Client: The target is an addiction module protein from Lysobacter, possibly a single domain of it.

Target sequence: MSYFNTLPNAADPHLLTAIIRTAKEECEHATWEELEPVLAEAWEDLRGADEPSWDLVVDEIQQASLATARNEPN

Starting nanobody, numbered sequentially along the chain: QVQLQESGGGSVQAGGSLKLSCAASGRGFRLYNMGWFRQAPGQDREFVATIRILGITNYADSVKGRFTISRDNAKNTGYLQMNSLKPEDTAVYYCAAYRRDAETREVILDYWGQGTQVTVSS

Predicted structure:
């Protein structure tokens, strides 16, 4: 329980929203495999030191980015 | 394989302005960080400005407030607007498209243009 509650609250809401928006836009032009390292670079560059690393958020970001418009944005 | 070609260089008097363009060809330019670097005679190539996938920009202190980097992904083109030019800005300006490893921050892939000369006279 605490892992999931910590993870979303630790991320910067503006960064998370921007990453997901960018991923949705770019998935029409690139595969997730091409895009994921680019998003990882951006996340690690911009997150705060006490925010979760890419490895801890990537699955949730991928899921949110592949969701339909009805799941956008939280 | 991204190919880059700079344009817009030239000679201008101090206080003047120039706008450089970087035309890209090849797949995926919009996924790369784009940057401008410069090299004056007898000096190492130095960072000028970068714009990243999320639109985040960074500038060298020496150009901050005078130069503006931008990009138009639909046209596969990056730009550097240079205002209030000084003789110290005289250099060959290079456009680069690059990526860094998320963990090590090291550049792992980079493509460079041939450079365009900017000359600022007193």
């Amino acid at each position: 329980m605490s892992y999931f509650n910590t993870l979303p609250n630790a991320a910067d809401p503006h960064l998370l929203t921007a990453i997901i928006r960018t991923a949705k836009e770019e998935c029409e032009h690139a595969t997730w495999e091409e895009l994921e390292p680019v998003l990882a670079e951006a996340w690690e560059d911009l997150r705060g030191a006490d925010e979760p690393s890419w490895d801890l958020v990537v699955d949730e970001i991928q899921q949110a980015s592949l969701a339909t418009a009805r799941n956008e944005p939280n | 394989q991204v190919q880059l070609q700079e344009s817009g260089g030239g000679s201008v008097q101090a206080g003047g302005s120039l706008k450089l363009s970087c035309a890209a060809s090849g797949r995926g330019f919009r996924l790369y960080n784009m940057g401008w670097f410069r090299q004056a005679p007898g000096q190492d190539r130095e960072f000028v400005a970068t714009i990243r996938i999320l639109g985040i920009t960074n500038y060298a202190d020496s150009v901050k407030g005078r130069f503006t980097i931008s990009r138009d992904n639909a046209k596969n083109t990056g730009y550097l607007q240079m205002n209030s030019l000084k003789p110290e800005d005289t250099a060959v300006y290079y456009c680069a498209a690059y990526r860094r490893d998320a963990e090590t921050r090291e550049v792992i892939l980079d493509y460079w243009g041939q450079g365009t000369q900017v000359t600022v006279s007193s």

Consultant: All structures and binding changes here come from a computational model assessing predicted interfaces, not from measurement.

Client: What does Arg99→Asp do in the binder's CDR3?

Consultant: Predicted binding is reduced, and the mutant has no reliable placement on the target. Arg99 rests against target Val38, close to Glu41. Aspartate shortens the side chain and reverses its charge, which probably suits this acidic helix poorly. The starting design remains the reference.

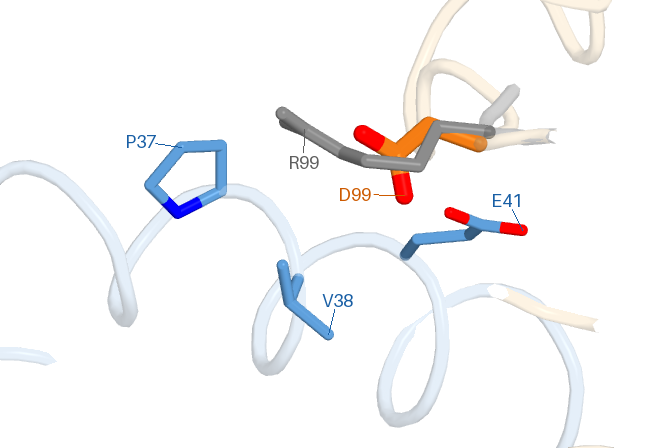
Arg99→Asp overlaid on the reference pose near target Pro37, Val38 and Glu41, with the old side chain gray, the new one orange and target residues blue. These views use one predicted model apiece and draw its polar contacts as dashes; the text follows the consensus of the predictions, so the two can differ.

Client: And Tyr59→Leu, in CDR2?

Consultant: Predicted binding is essentially unchanged. Neither side chain touches the target consistently. Elsewhere, binder Leu31 loses contact with target Glu26, at no evident cost. The reference keeps Tyr59.

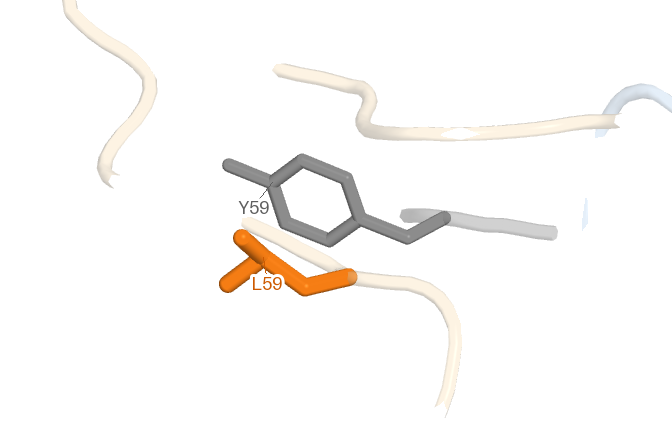
Tyr59→Leu, with no target residue near enough to show.

Client: What about its neighbor, Asn58→Asp?

Consultant: This improves predicted binding, and the mutant becomes the reference. Neither asparagine nor aspartate makes a lasting contact with the target, so the contacts leave the gain unexplained.

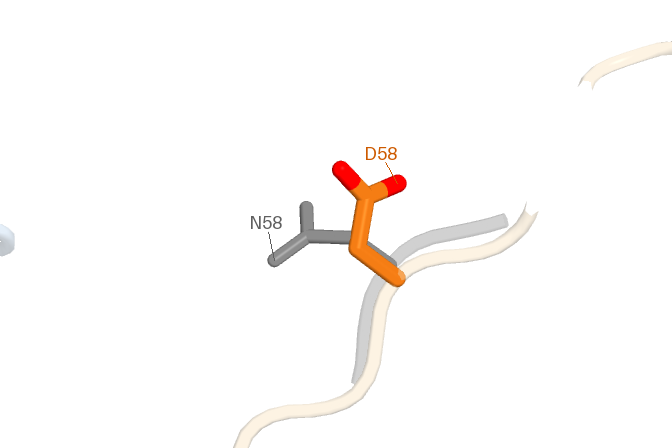
Asn58→Asp, with no target residue within drawing range.

Client: How does Arg30→Leu/Asn33→Ala/Arg100→Tyr fare?

Consultant: Predicted binding is sharply reduced, with no dependable pose, so the reference stands. In CDR1, Arg30 forms a salt bridge with target Glu26 and leans on His29, while Asn33 hydrogen-bonds to target Glu41. In CDR3, Arg100 lies against that same Glu41 and binds it through a backbone hydrogen bond. Removing positive charges and a hydrogen-bonding amide opposite glutamates is a plausible cause, though no single mutation can be blamed.

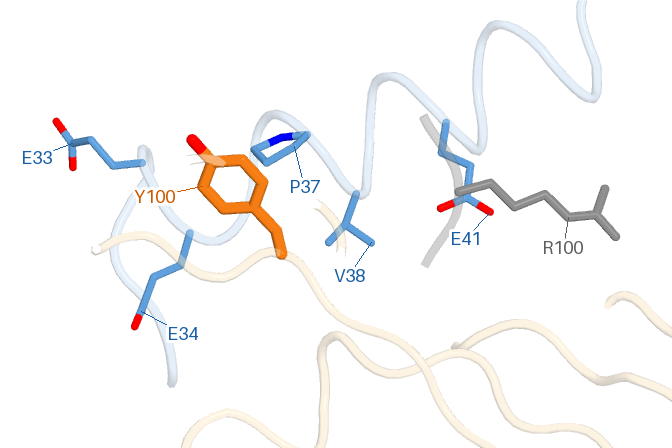
Arg100→Tyr overlaid on the reference pose near target Glu33, Glu34, Pro37, Val38 and Glu41.

Client: What happens with Arg105→Ile alone?

Consultant: There is a large reduction in predicted binding, and the complex can no longer be placed with confidence. This CDR3 arginine hydrogen-bonds to the backbone of target Glu44 and pairs with Asp45. Isoleucine's side chain can do neither, which suggests that these polar links help anchor the loop. Arg105 stays.

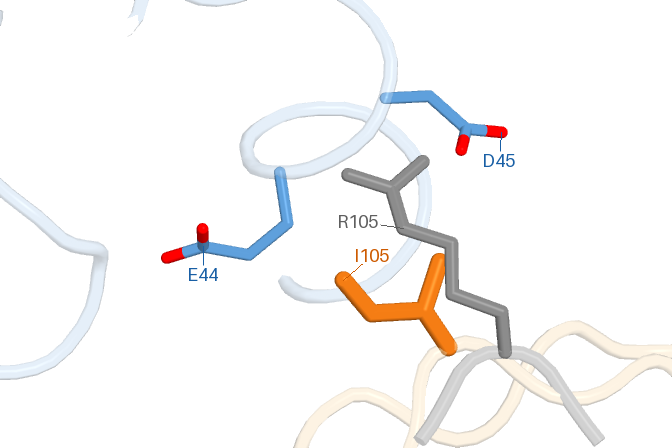
Arg105→Ile overlaid on the reference pose beside target Glu44 and Asp45.

Client: And the same substitution in CDR2, Arg52→Ile?

Consultant: Here predicted binding is about unchanged, and the reference stays as it is. Arg52 also forms a salt bridge with target Asp45, whereas isoleucine only grazes Leu46. That bridge appears dispensable, perhaps because Arg105 already partners the same aspartate.

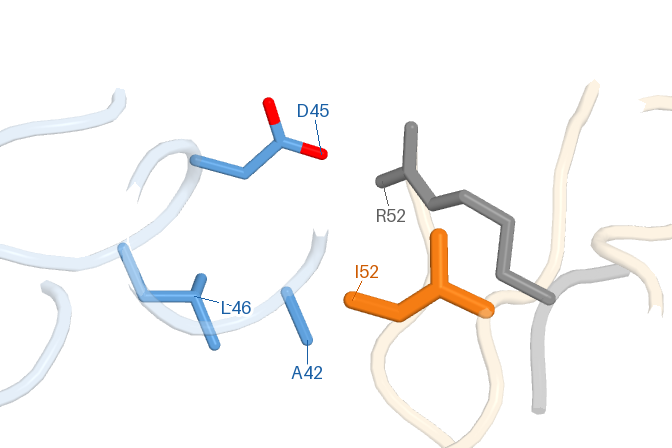
Arg52→Ile near target Ala42, Asp45 and Leu46.

Client: What about Arg52→Ile/Arg100→Lys/Ala102→Lys?

Consultant: Predicted binding is improved, making this the new reference. Ile52 again just brushes target Leu46. Lys100 preserves the arginine's contacts with target Glu41 and adds a salt bridge to Asp45, while Arg105 loses its own bridge there. In CDR3, Lys102 keeps alanine's contacts with target Ala40 and Glu44 and also reaches Glu41.

The pose shifts as well. Binder Leu54 gains contact with target Ala18 and a backbone hydrogen bond with Arg21, binder Glu103 moves away from the like-charged target Asp55, and binder Leu31 leaves target Glu26. Since Arg52→Ile alone makes little difference, the lysines probably contribute, but their roles cannot be separated.

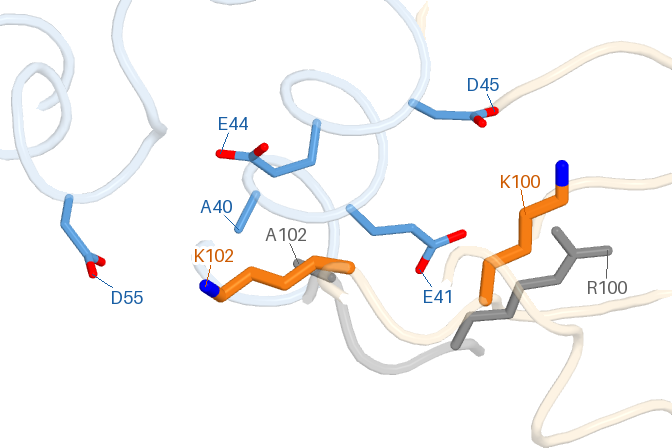
Ala102→Lys and Arg100→Lys with target Ala40, Glu41, Glu44, Asp45 and Asp55.

Client: What does Leu54→Glu do?

Consultant: It greatly reduces predicted binding and leaves no trustworthy pose. Leu54, in CDR2, nestles among target Ala18, Ile19, Thr22 and Ala42, a largely nonpolar patch between helices. Glutamate would put a charge there, probably giving up water with little in return. The reference keeps leucine.

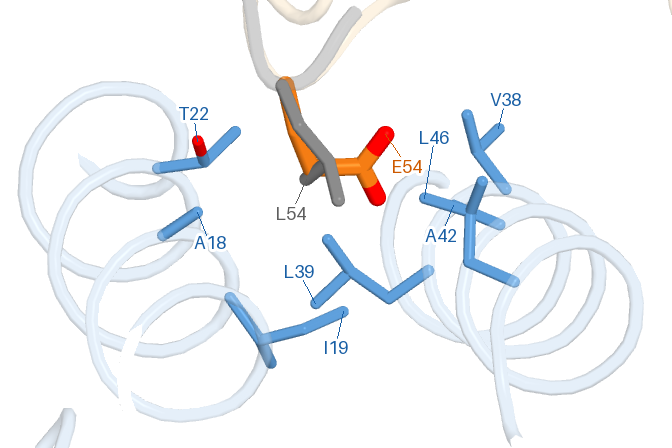
Leu54→Glu overlaid on the reference pose among target Ala18, Ile19, Thr22, Val38, Leu39, Ala42 and Leu46.

Client: And Leu54→Trp?

Consultant: Predicted binding is again much reduced, without a convincing pose, and Leu54 stays. Tryptophan is hydrophobic, but its rigid double ring may not fit where leucine sits against target Ile19 and Ala42. Together with the glutamate mutant, this suggests that both size and nonpolar character matter here.

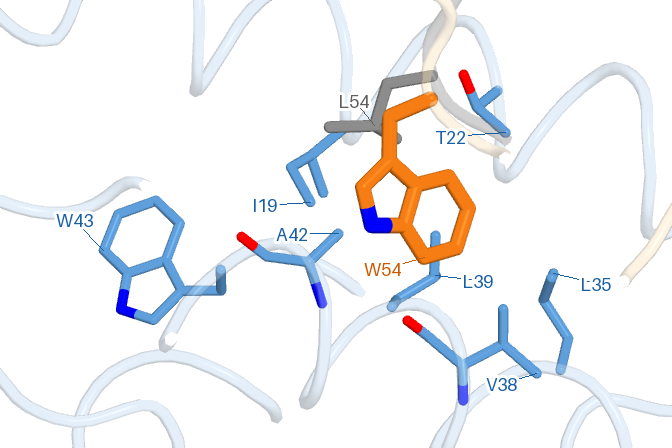
Leu54→Trp overlaid on the reference pose among target Ile19, Thr22, Leu35, Val38, Leu39, Ala42 and Trp43.

Client: How about Arg30→Phe/Lys100→Gln/Arg105→Asn?

Consultant: The mutant shows strongly reduced predicted binding and no reliable pose, so it is dropped. In the reference, Arg30 pairs with target Glu26, Lys100 pairs with Asp45, and Arg105 hydrogen-bonds to the Glu44 backbone. Glutamine and asparagine can still form hydrogen bonds, but all the replacements are neutral. The combined loss of charge against an acidic surface is a likely explanation.

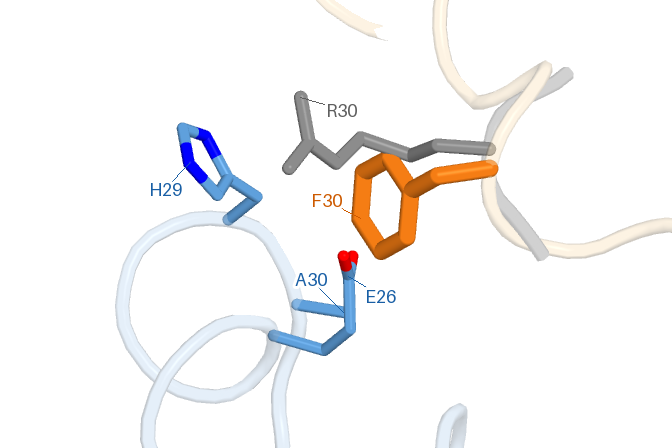
Arg30→Phe overlaid on the reference pose near target Glu26, His29 and Ala30.

Client: What happens with Ile56→Trp in CDR2?

Consultant: Predicted binding improves, and Trp56 joins the reference. Isoleucine scarcely reaches target Leu46, whereas tryptophan spreads across Leu15, Ala18 and Leu46. The broad ring probably covers nonpolar surface that the smaller side chain leaves open.

Other contacts adjust. Binder Leu31 meets target Glu34, binder Arg105 forms a salt bridge with target Glu44, and binder Lys100 shifts its packing from target Glu41 to Asp45. Binder Asn33 loses its hydrogen bond to Glu41.

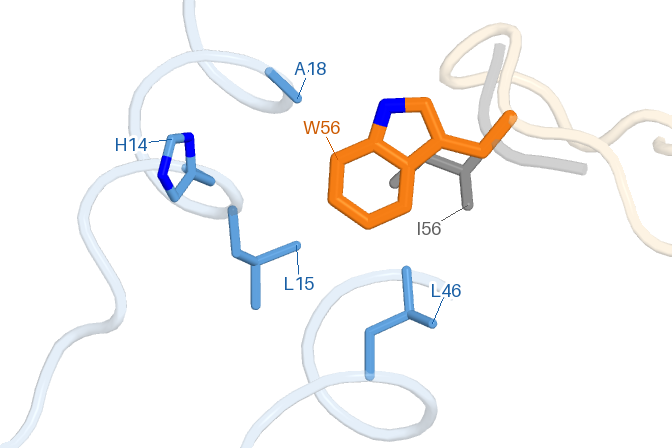
Ile56→Trp with target His14, Leu15, Ala18 and Leu46.

Client: And Arg30→Tyr?

Consultant: Predicted binding is heavily reduced, so Arg30 is retained. Tyrosine keeps contact with target His29 and adds Ala30, but cannot replace the salt bridge to Glu26. Binder Asn73 now hydrogen-bonds to that glutamate, and binder Leu31 touches target Leu35. These additions apparently do not make up for losing the arginine.

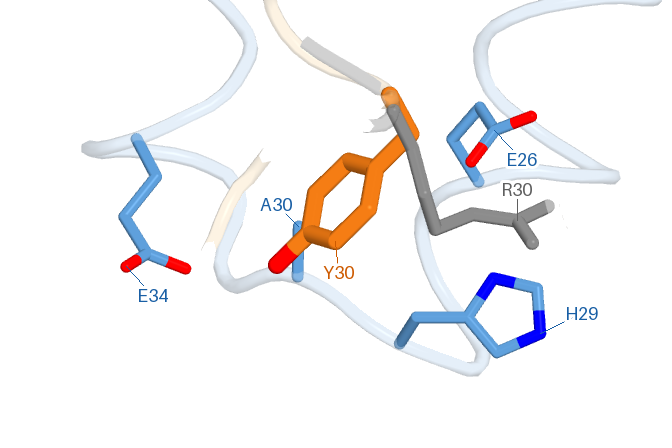
Arg30→Tyr near target Glu26, His29, Ala30 and Glu34.

Client: What about Leu31→Phe/Arg99→Met/Arg105→Ser?

Consultant: This markedly reduces predicted binding, and no pose is well supported. In the reference, CDR1's Leu31 touches target Glu34, Arg99 lies on target Val38 and pairs with Glu41, and Arg105 binds both the backbone and side chain of target Glu44. The mutant removes those salt bridges and adds bulk in CDR1, and either could contribute. Taking Arg105's charge away from nearby target Arg47 evidently does not compensate. The reference stands.

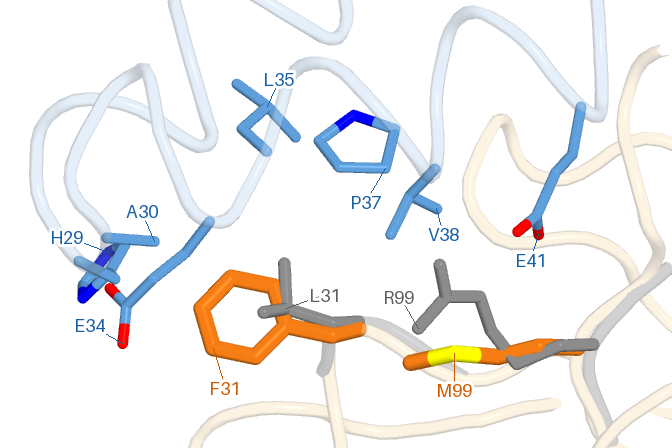
Leu31→Phe and Arg99→Met overlaid on the reference pose near target His29, Ala30, Glu34, Leu35, Pro37, Val38 and Glu41.

Client: How does Met34→Val/Thr57→Pro/Tyr98→Phe fare?

Consultant: Predicted binding is improved, and the whole set is carried forward. These positions lie in CDR1, CDR2 and CDR3 respectively, and none contacts the target steadily before or after. Binder Asn33 and Lys100 recover their hydrogen bond and packing with target Glu41. Meanwhile, binder Arg99 stops packing against Glu41, Lys100 stops packing against target Asp45, and Arg105 loses its bridge to target Glu44. An indirect effect on loop shape is possible, but this exchange of contacts does not clearly explain the gain.

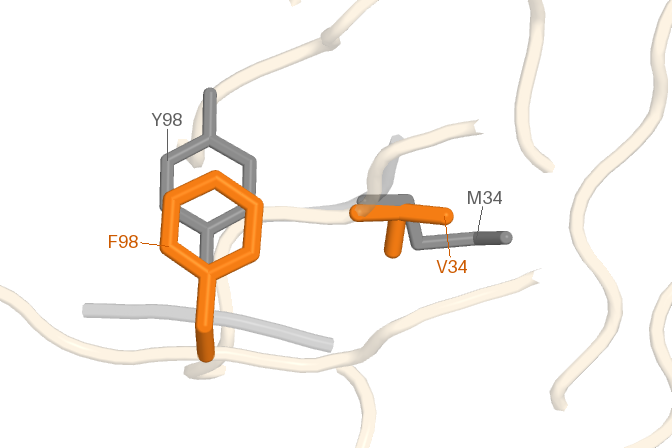
Tyr98→Phe and Met34→Val, with no target residue near enough to show.

Client: What does Arg30→Lys do?

Consultant: It reduces predicted binding, so the reference keeps arginine. Lysine still touches target Glu26 and His29 and still makes the salt bridge, so the contacts alone do not account for the drop. Arginine's longer reach and flat guanidinium group may engage this site better.

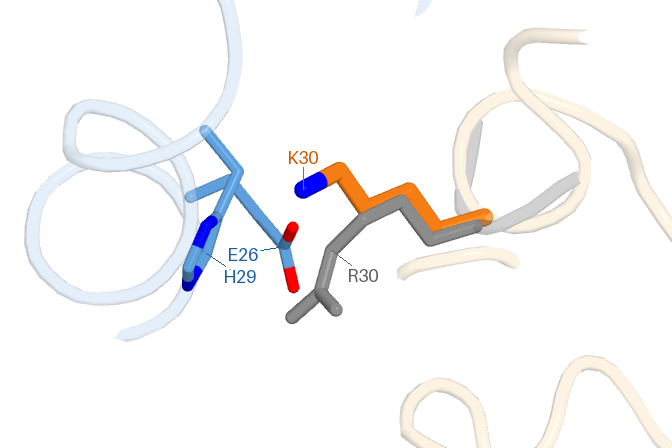
Arg30→Lys beside target Glu26 and His29.

Client: And Arg30→Met/Leu31→Lys/Lys100→Arg?

Consultant: Predicted binding is reduced by a wide margin, and the mutant is set aside. Met30 leaves target Glu26 and His29 for Ala30, Glu34 and Leu35. Where Leu31 rests on target Ala30, Lys31 only skims Glu34 and Val38. Arg100 holds on to target Glu41 but lacks lysine's bridge to Asp45. Binder Asn73 picks up target Glu26 and binder Arg99 engages target Pro37. The lost salt bridges may well outweigh these gains, though the mutations' separate effects are unknown.

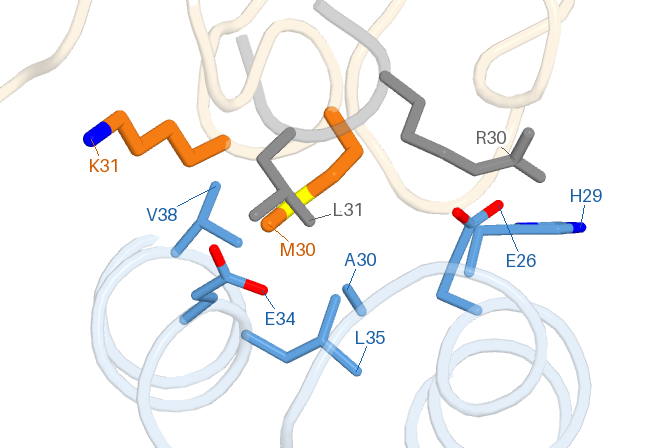
Arg30→Met and Leu31→Lys near target Glu26, His29, Ala30, Glu34, Leu35 and Val38.

Client: What about Arg30→Lys/Leu31→Val/Leu54→Pro?

Consultant: A steep reduction in predicted binding follows, with no credible pose, and the reference is kept. Lys30 is already unfavorable on its own, and valine shortens the side chain facing target Ala30. Proline would constrain CDR2 and could disturb both Leu54's nonpolar contacts and its backbone hydrogen bond with target Arg21. How the damage divides among them is unclear.

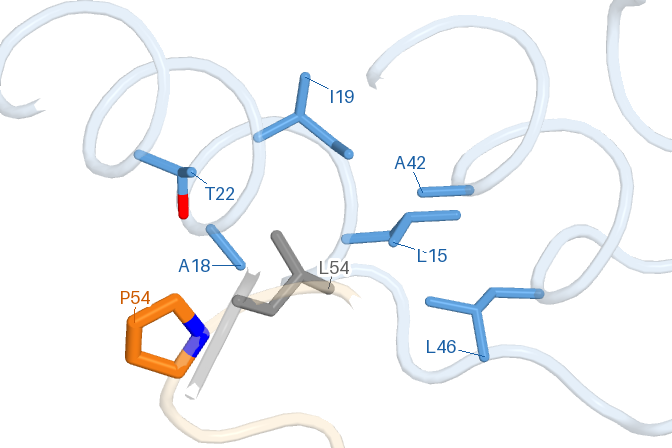
Leu54→Pro near target Leu15, Ala18, Ile19, Thr22, Ala42 and Leu46.

Client: What happens with Leu31→Tyr?

Consultant: Predicted binding is substantially reduced, and Leu31 stays. Leucine touches only target Ala30, while tyrosine also reaches Leu35 and Val38 and both touches and hydrogen-bonds to Glu26. Binder Arg99 gains a hydrogen bond to the backbone of target Pro37, too. However, binder Arg30 loses its packing against Glu26, so the ring may be crowding a more valuable neighbor. More contacts need not make a better interface.

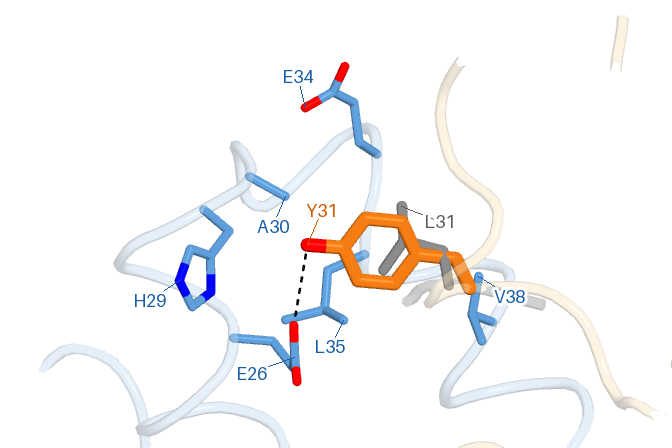
Leu31→Tyr among target Glu26, His29, Ala30, Glu34, Leu35 and Val38.

Client: And Ile53→Trp/Lys100→Tyr/Arg105→Tyr?

Consultant: Predicted binding is severely reduced and the pose becomes uncertain, so the reference stands. Ile53, in CDR2, fits against target Thr22 and Val38, where tryptophan may be too large. The tyrosines remove positive charge from Lys100 and Arg105, which face target Glu41, Glu44 and Asp45. Crowding, charge loss or both could be responsible.

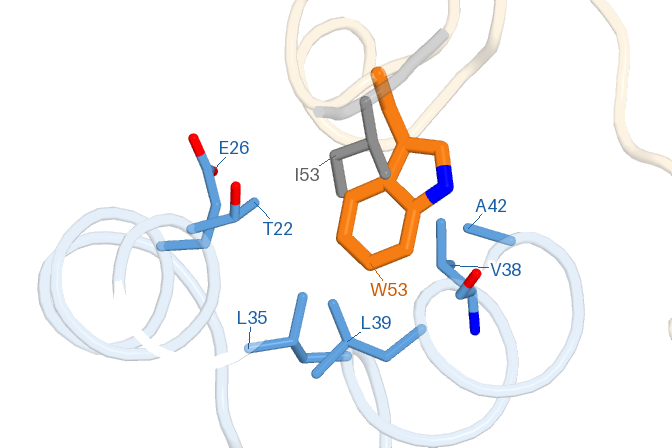
Ile53→Trp overlaid on the reference pose among target Thr22, Glu26, Leu35, Val38, Leu39 and Ala42.

Client: Which design is best overall?

Consultant: The one carrying Met34→Val/Arg52→Ile/Ile56→Trp/Thr57→Pro/Asn58→Asp/Tyr98→Phe/Arg100→Lys/Ala102→Lys. Its predicted binding is greatly improved over the start, and its interface is modelled with confidence.

Final sequence: QVQLQESGGGSVQAGGSLKLSCAASGRGFRLYNVGWFRQAPGQDREFVATIIILGWPDYADSVKGRFTISRDNAKNTGYLQMNSLKPEDTAVYYCAAFRKDKETREVILDYWGQGTQVTVSS

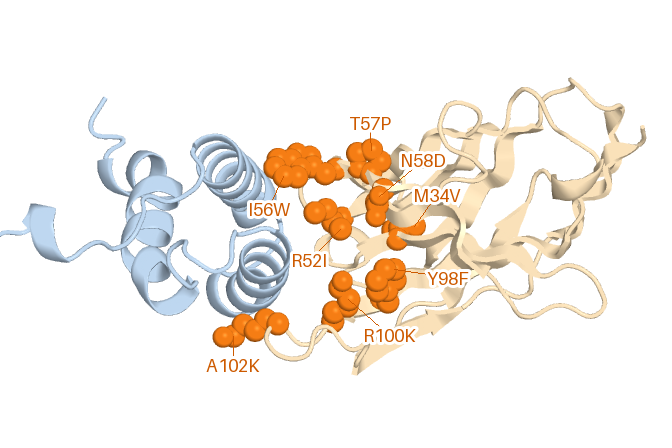
The whole final complex, with the target pale blue, the binder pale orange and side chains that differ from the start shown as orange spheres.

Client: So what does this target want from a binder?

Consultant: The predictions favor a well-fitted hydrophobic CDR2 flanked by positive side chains. Binder Ile53 sits against target Thr22 and Val38, and position 54 prefers leucine in the patch formed by target Ala18, Ile19, Thr22 and Ala42. Position 56 has room for tryptophan, which covers target His14, Leu15, Ala18 and Leu46.

In CDR1, they favor arginine at position 30, even over lysine, opposite target Glu26 and His29, with a modest leucine beside it at 31. Binder Arg27 pairs with target Glu34 and binder Asn33 hydrogen-bonds to target Glu41, though neither is changed on its own. In CDR3, the favored set is Arg99, Lys100, Lys102 and Arg105, lining the target's acidic stretch of Glu41, Glu44 and Asp45.

The predictions argue against a negative charge at binder positions 54 or 99, tryptophan at 54, tyrosine at 30 or 31, and stripping positive charge from CDR3. Not every salt bridge is needed, as position 52 shows, and residues with no direct target contact, such as Asp58, can still improve predicted binding.